# A nanobody against an Olsenella nucleotidyltransferase domain protein

The surface this nanobody covers combines a cluster of acidic side chains, a stretch of aromatic and aliphatic ones, and a lysine-bearing loop. It belongs to a nucleotidyltransferase domain-containing protein from Olsenella sp. YH-ols2217. No binder here was made or tested, and all structures and outcomes are computed.

Target sequence: MVLTIDRITQAVHSACRGRPVSAAFLFGSYARGEATAESDVDLRIECTGCYRFSDVLDIQEALERELGLSVDVLSKPKRLMAPEFRAALDRDERLICVTQ

Starting binder: QVQLQESGGGLVQAGGSLRLSCAASGGTRSRKYMAWFRQAPGKAREFAAGISWAYGDIDYEDSVKGRFTISRDNAKNTMYLQMNSLKPEDTAVYYCAASRRQVATFPYLESGYDYWGKGTQVTVSS

Predicted complex (target, then binder):
Amino acid sequence: MVLTIDRITQAVHSACRGRPVSAAFLFGSYARGEATAESDVDLRIECTGCYRFSDVLDIQEALERELGLSVDVLSKPKRLMAPEFRAALDRDERLICVTQ
Amino acid sequence: QVQLQESGGGLVQAGGSLRLSCAASGGTRSRKYMAWFRQAPGKAREFAAGISWAYGDIDYEDSVKGRFTISRDNAKNTMYLQMNSLKPEDTAVYYCAASRRQVATFPYLESGYDYWGKGTQVTVSS
């Protein structure tokens, strides 16, 4: 089953509400319009300075439960990622959620 | 269920090298991040190196950076740890670990890993 970006965006907004997340980006095959029934949903979140590992786990579990698909949630700061992977994100990622 | 089996441990002289292997079963969704931990006698188990399987992004603990190289062979479902310039302080049981989640921000937290190997002994003589 291939989800729409609108459906993913609604689920991400819900899952991040009330958590220390400032932004969420879709990347990978969904962001490129190349998703298949076998594709994971790939997300990168930007977190505020007080977030915990449990926030990342809770977001991932909530999304997997709601969407019925495997979800990767990446929280590593982009500046710390390998240059080639960072370049791929810069090229492909799509902002889908901003919180205050 | 993922099964992890380490190999390549043994006795080596200081300054020498060893290459550890971790053969993994199960699909890539069960091992999205894989890591080597080590436990020296009388000490807590500590993160040494990790790799994001799909993305190839790598993390090292400072004490091994520059001496250890983590890698993966996707076709063989195997992670490797090349250990060079070994010191007696590197003596430990080395564990392979895998997580169903991308734990790269918190790779040192053992609670982030769902599957563990039985470990392989590395002994570095002075």
């Amino acid at each position: 089953m291939v989800l729409t970006i609108d459906r993913i965006t609604q689920a991400v907004h819900s899952a991040c509400r009330g958590r220390p997340v400032s932004a969420a980006f879709l990347f990978g095959s969904y962001a490129r319009g190349e998703a298949t029934a076998e594709s994971d949903v790939d997300l990168r979140i930007e977190c505020t300075g007080c977030y915990r590992f449990s926030d990342v786990l809770d977001i991932q579990e909530a999304l997997e439960r709601e969407l019925g698909l495997s979800v990767d949630v990446l929280s590593k700061p982009k500046r710390l990622m390998a240059p080639e992977f960072r370049a791929a994100l810069d090229r492909d990622e799509r902002l889908i959620c901003v919180t205050q | 269920q993922v099964q992890l089996q380490e190999s390549g441990g043994g006795l080596v002289q200081a300054g020498g090298s060893l290459r550890l292997s971790c053969a993994a079963s199960g699909g890539t969704r069960s091992r999205k991040y894989m890591a080597w931990f080590r436990q020296a006698p009388g000490k807590a188990r500590e993160f040494a190196a990790g790799i994001s399987w799909a993305y190839g992004d790598i993390d090292y603990e400072d004490s091994v950076k520059g001496r250890f190289t983590i890698s993966r062979d996707n076709a063989k479902n195997t992670m490797y740890l090349q250990m060079n310039s070994l010191k007696p302080e590197d003596t430990a049981v080395y564990y392979c670990a895998a997580s169903r989640r991308q734990v790269a921000t918190f790779p040192y937290l053992e609670s982030g890993y769902d599957y563990w190997g039985k470990g392989t002994q590395v002994t570095v003589s002075s």

Numbering runs sequentially along each chain, without an antibody scheme. Mutations are always in the binder, and each trial is made on the running best and compared with it.

## CDR2 and its CDR3 neighbors

Is predicted binding worse or better with Y55N? This CDR2 tyrosine lies against target F27, L74 and F85 and hydrogen-bonds to target D42 and D72.

Far worse. The variant has no reliable placement on the target. Asparagine can still form hydrogen bonds, but probably cannot fill the space left by the ring.

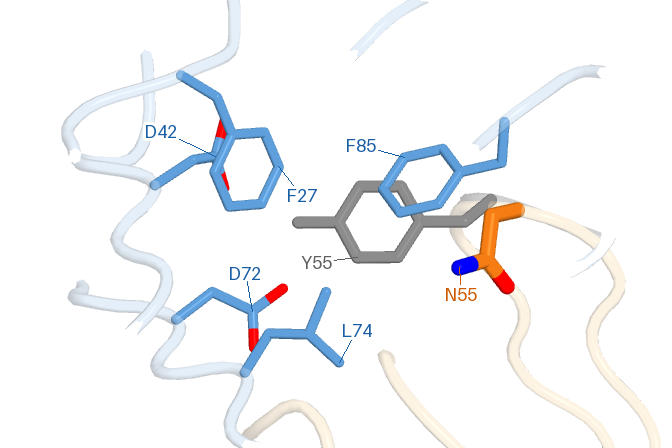
Y55N among target F27, D42, D72, L74 and F85, with the old side chain gray, the new one orange and the target blue. These views use one predicted model apiece and draw its polar contacts as dashes; some don't hold up in repeat predictions, and the text doesn't count them.

Could A54R+T105Y boost affinity? A54 in CDR2 has no lasting contact, while T105 in CDR3 hydrogen-bonds to target S75 and the backbone of S75 and K76.

Yes, binding is predicted to improve, and the pair becomes the running best. R54 forms salt bridges with target D40, D42 and D72, and Y105 rests on target Y51, S75, K76 and P77. Charge pairing and added ring surface are both plausible contributors.

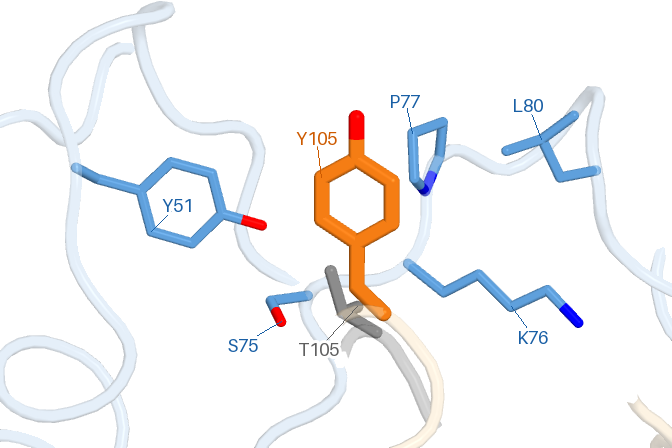
T105Y beside target Y51, S75, K76, P77 and L80.

Is D57N+F106E a gain, a loss or a wash? D57 in CDR2 pairs with target K76, touches M81 and F85, and hydrogen-bonds to the A82 backbone. F106 in CDR3 sits on target Y51, R52 and F53.

A large predicted loss, with no dependable binding geometry. The pair removes a salt bridge and puts a charge on an aromatic patch, and either could be responsible.

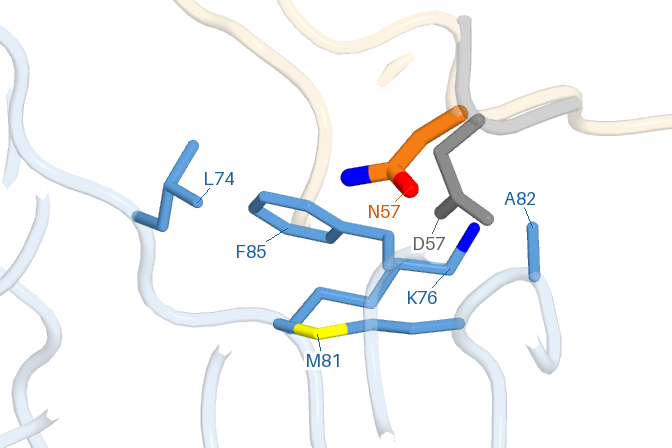
D57N near target L74, K76, M81, A82 and F85.

Is I58T worth synthesizing for tighter binding? This CDR2 isoleucine only grazes target K76.

Yes, it is predicted to bind better and is carried forward. T58 hydrogen-bonds to target K76 through its backbone, so the side chain may help indirectly, by settling the local conformation.

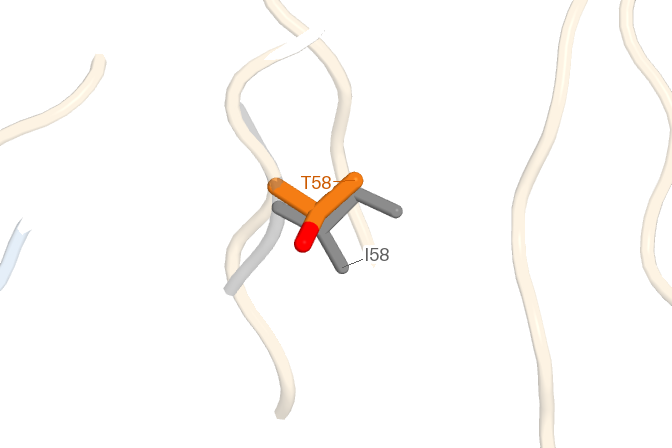
I58T, with no target residue close enough to be drawn.

## CDR3 along the target's aromatic patch

Would F106Y+L109S make a stronger or weaker binder? F106 covers target Y51, R52 and F53, and L109, also in CDR3, leans on that same F53.

Weaker, by prediction. Y106 keeps only target F53, and S109 makes no stable contact. Binder Y105 reaches F53 too, but R29 and K32 in CDR1 lose some contacts. Reduced nonpolar coverage is a likely cause, though neither mutation is isolated.

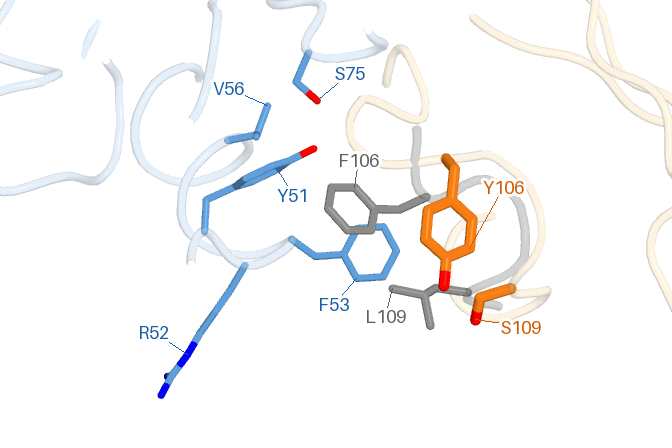
F106Y+L109S with target Y51, R52, F53, V56 and S75.

Does A104S weaken or strengthen the association? This CDR3 alanine rests against target K76.

It strengthens the modelled association and joins the running best. S104 still rests on K76, and binder Y105 now also touches target C47. The new hydroxyl has no evident partner, so the contacts do not clearly explain the gain.

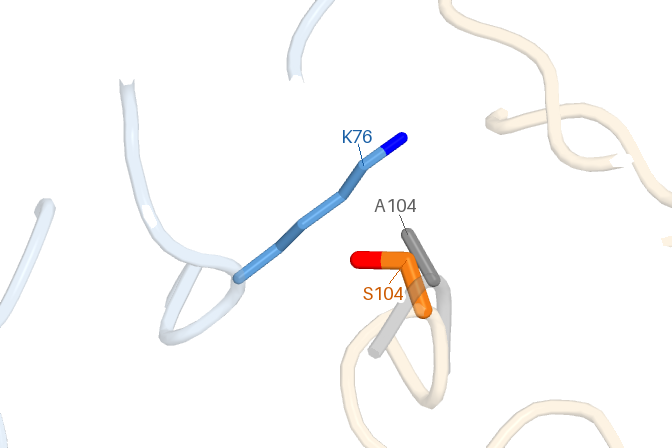
A104S next to target K76.

Is binding expected to be worse or better with F106Y+S111T? F106 now spans target Y51, R52, F53 and V56, while S111 in CDR3 just brushes F53.

Far worse. Y106 retains only target F53, T111 has no regular partner, and binder K32 and Y55 lose contacts. Those distant changes suggest that the whole binder sits differently.

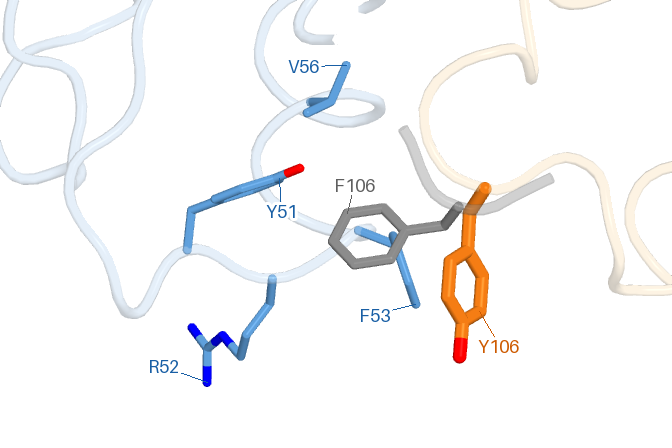
F106Y against target Y51, R52, F53 and V56.

Could R100S+F106K raise affinity? R100 in CDR3 makes a backbone hydrogen bond to target Q60, and F106 occupies the aromatic patch.

No, predicted binding falls sharply. S100 loses its hold, K106 hardly reaches target F53, and binder R101, S104 and Y105 each shed contact. Lysine seems a poor match for a mostly nonpolar site beside target R52, though R100S may share the blame.

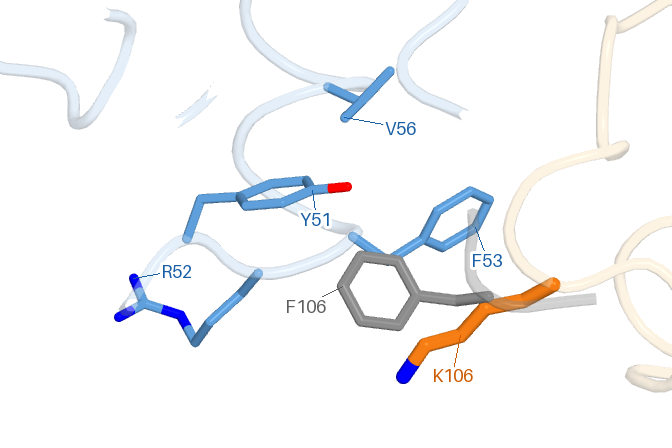
F106K facing target Y51, R52, F53 and V56.

## CDR2 beside target F27 and F85

Is Y55V+D57V a gain, a loss or a wash? Y55 touches target F27, L74 and F85 and hydrogen-bonds to D42 and D72. D57 engages target K76, M81, A82 and F85.

A large computed loss. V55 keeps only target F27 and F85, and V57 touches K76 and F85 without a salt bridge. Binder K32 also leaves target D72 and touches Q60. Small hydrophobic groups apparently cannot replace the ring and the charge together.

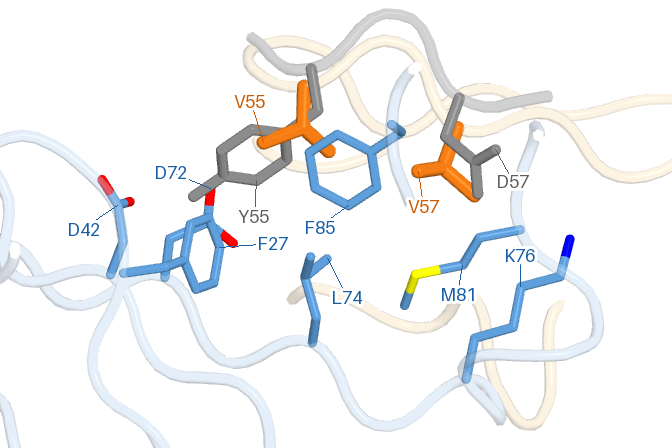
Y55V+D57V among target F27, D42, D72, L74, K76, M81 and F85.

Would S30D+Y55F be worth making for tighter binding? S30 in CDR1 has no persistent contact. Y55 offers its ring to target F27, L74 and F85 and its hydroxyl to D42 and D72.

Yes, predicted binding improves, and this becomes the running best. F55 packs against all those residues without the hydrogen bonds, D30 has no steady partner, and binder Y105 lets go of target C47. The ring seems to matter more than the hydroxyl, although the gain cannot be assigned to either mutation.

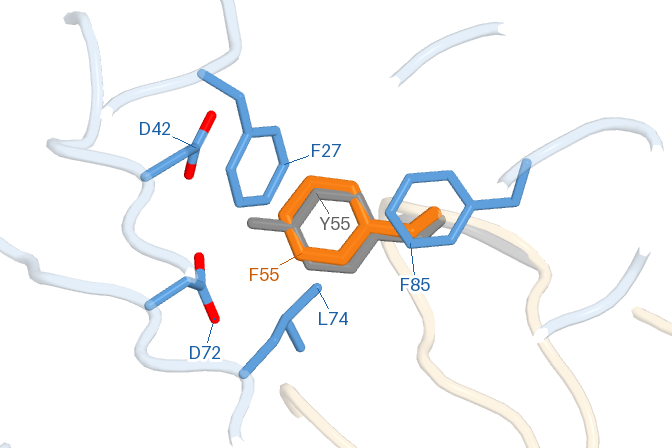
Y55F among target F27, D42, D72, L74 and F85.

## The aromatic patch and the acidic cluster

Would R100H+F106K give a stronger or weaker binder? The R100 backbone bonds to target Q60, and F106 lies across target Y51, R52, F53 and V56.

Much weaker, in the prediction. H100 only skims target Q60, and K106 only skims Y51. Binder Y105 shifts from target P77 toward F53 and V56, while binder Q102 and S104 lose contacts. Again lysine leaves the patch poorly covered, but again position 100 changes with it.

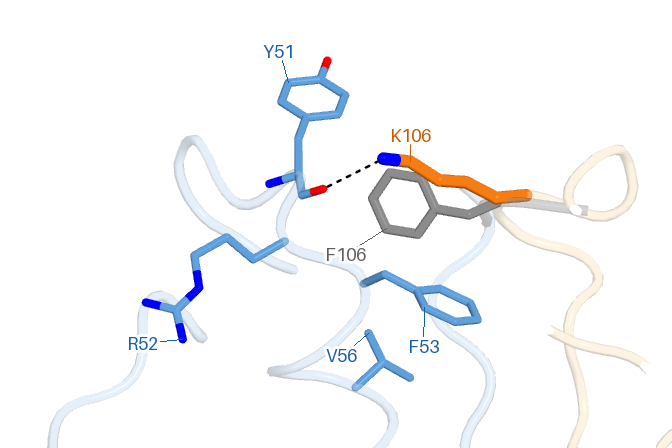
F106K near target Y51, R52, F53 and V56.

Does F106Y alone weaken or strengthen the association? It adds only a hydroxyl to the ring that meets target Y51, R52, F53 and V56.

It greatly weakens the modelled association. Y106 holds target Y51 and F53 but loses R52 and V56, and binder Q102 loses its hydrogen bond to target D72. In this setting, the hydroxyl probably keeps the ring from seating fully.

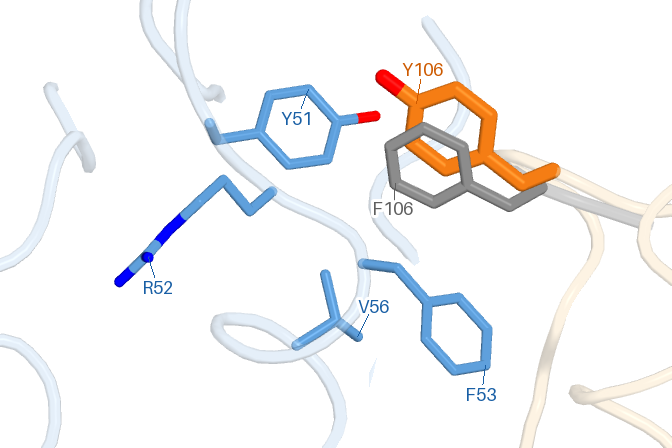
F106Y beside target Y51, R52, F53 and V56.

Is predicted binding worse or better with R54K? The arginine rests on target D40 and forms salt bridges with D40, D42 and D72.

Neither; it is about the same, and R54 stays. K54 keeps the salt bridges, although the packing on D40 goes, as does binder S104's contact with target K76. Positive charge appears more important here than the shape carrying it.

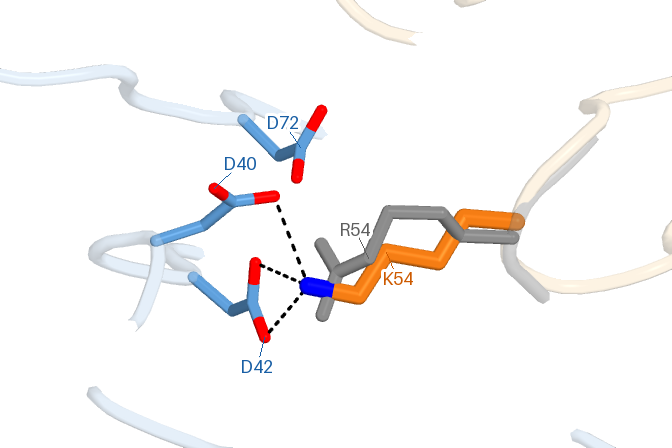
R54K facing target D40, D42 and D72.

Could F106V improve affinity? The phenylalanine it replaces bridges target Y51, R52, F53 and V56.

No, binding is expected to drop steeply. V106 reaches only target F53, and binder R100, Q102 and S104 lose contacts as well. Valine is nonpolar but probably too short to span the patch and steady CDR3.

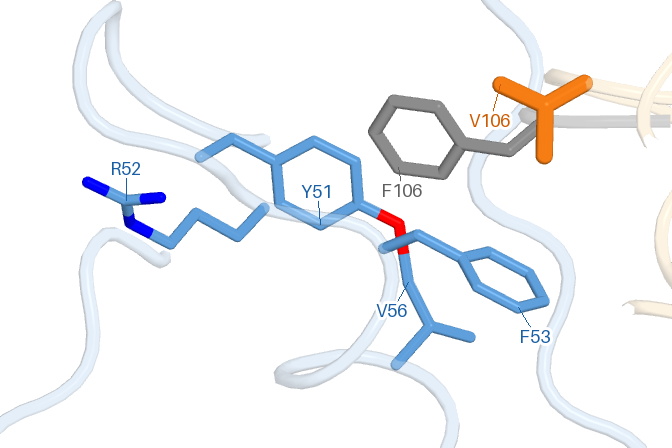
F106V with target Y51, R52, F53 and V56.

## CDR3 from the target's lysine loop to Q60

Is Y105T+G112A a gain, a loss or a wash? Y105 lies on target Y51, S75, K76 and P77, while G112 in CDR3 scarcely meets target F53.

A predicted loss. T105 regains hydrogen bonds to target S75 and the K76 backbone, A112 touches target F53, and binder S104 comes off K76. These new contacts may not repay the lost ring surface, though G112A could carry its own cost.

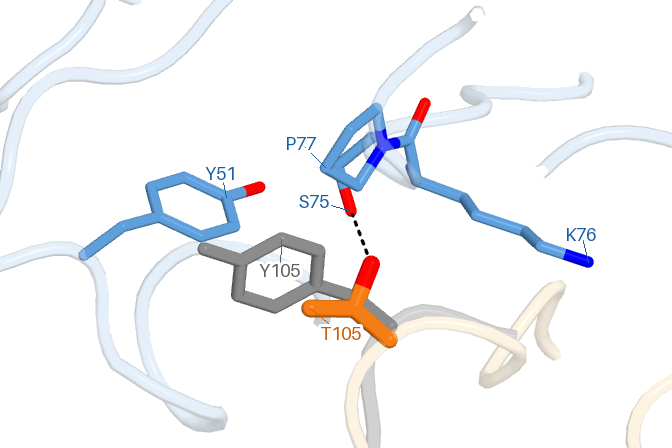
Y105T beside target Y51, S75, K76 and P77.

Is Q102I+F106Y worth synthesizing for a tighter binder? Q102 in CDR3 hydrogen-bonds to target D72 and touches D72 and L74, and F106 fills the aromatic patch.

Probably not; predicted binding is about level, and the pair is not kept. I102 touches target D72 and L74 and adds a backbone hydrogen bond to Q60. Y106 packs on target R52, F53 and V56 and bonds to the Y51 backbone. Since F106Y alone fares far worse on the same design, Q102I evidently offsets it, perhaps by letting the loop accommodate the hydroxyl.

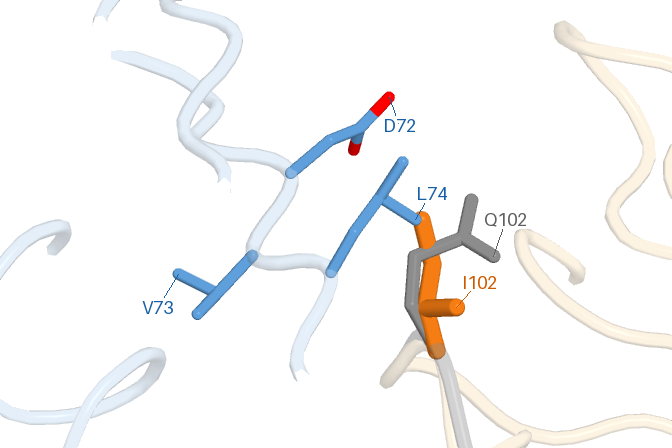
Q102I near target D72, V73 and L74.

Would Q102I+Y108D bind more strongly or more weakly? Q102 contacts target D72 and L74, whereas Y108 in CDR3 has no consistent partner.

Neither; computed binding is comparable, and the running best stands. I102 again touches target D72 and L74 and bonds through its backbone to Q60, while D108 remains unengaged. The glutamine's hydrogen bond looks replaceable, but Q102I shows no sign of being a general improvement.

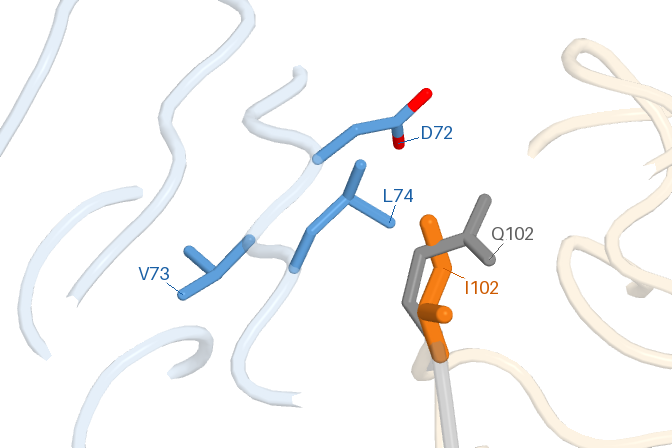
Q102I alongside target D72, V73 and L74.

Does R101S weaken or strengthen the association? This CDR3 arginine lies along target L57 and Q60.

It weakens predicted binding. S101 hydrogen-bonds to target Q60 and, like binder V103, now touches target F53. However, the L57 contact disappears, binder F106 loses target V56, and binder L109 loses F53. The long side chain probably supplies packing that also keeps CDR3 in position.

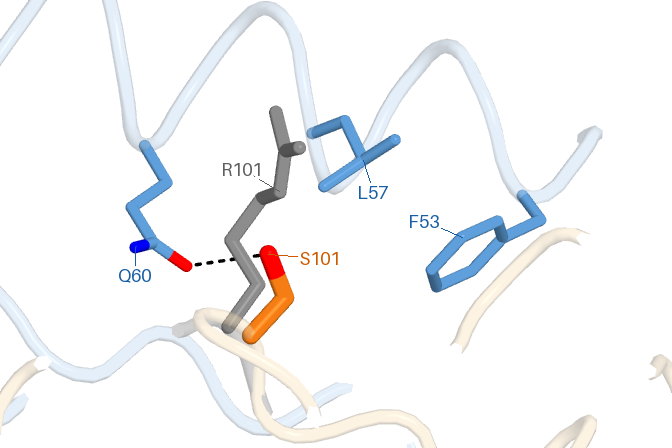
R101S near target F53, L57 and Q60.

## What the target wants from a binder

The overall best design carries S30D+A54R+Y55F+I58T+A104S+T105Y. It is predicted to bind far better than the starting nanobody, with a confidently modelled interface.

Final binder: QVQLQESGGGLVQAGGSLRLSCAASGGTRDRKYMAWFRQAPGKAREFAAGISWRFGDTDYEDSVKGRFTISRDNAKNTMYLQMNSLKPEDTAVYYCAASRRQVSYFPYLESGYDYWGKGTQVTVSS

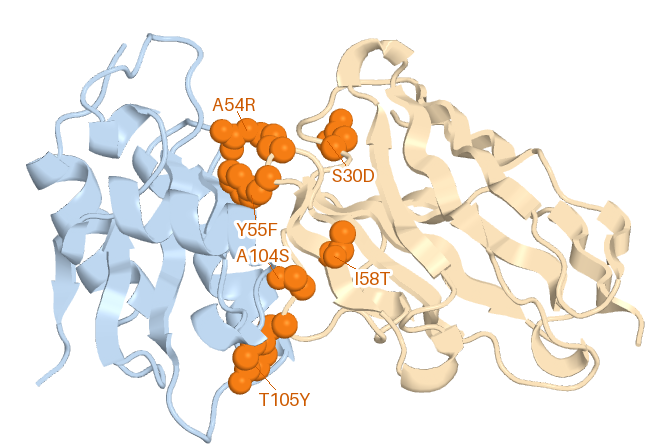
The final complex, with the target pale blue, the binder pale orange and the side chains that differ from the start as orange spheres.

The predictions favor a positive charge, arginine or lysine, at binder position 54, facing target D40, D42 and D72. Next to it, position 55 suits an aromatic ring against target F27, L74 and F85, with no need for a hydroxyl. Around target K76, the favored design keeps D57 and D59 for salt bridges, threonine at 58 and serine at 104. Its CDR1 residues R29 and K32 add further salt bridges, but were never varied.

In CDR3, the predictions favor phenylalanine at 106 over target Y51, R52, F53 and V56, and arginine over serine at 101. Tyrosine at 105 and leucine at 109 also look useful, on the evidence of paired mutations only. Position 102 accepts glutamine or isoleucine.

The changes they disfavor are shrinking the ring at 55 or 106, placing a charge at 106, and using tyrosine there without a compensating change such as Q102I. Removing the charge at 57 also looks risky, although it was never tried alone.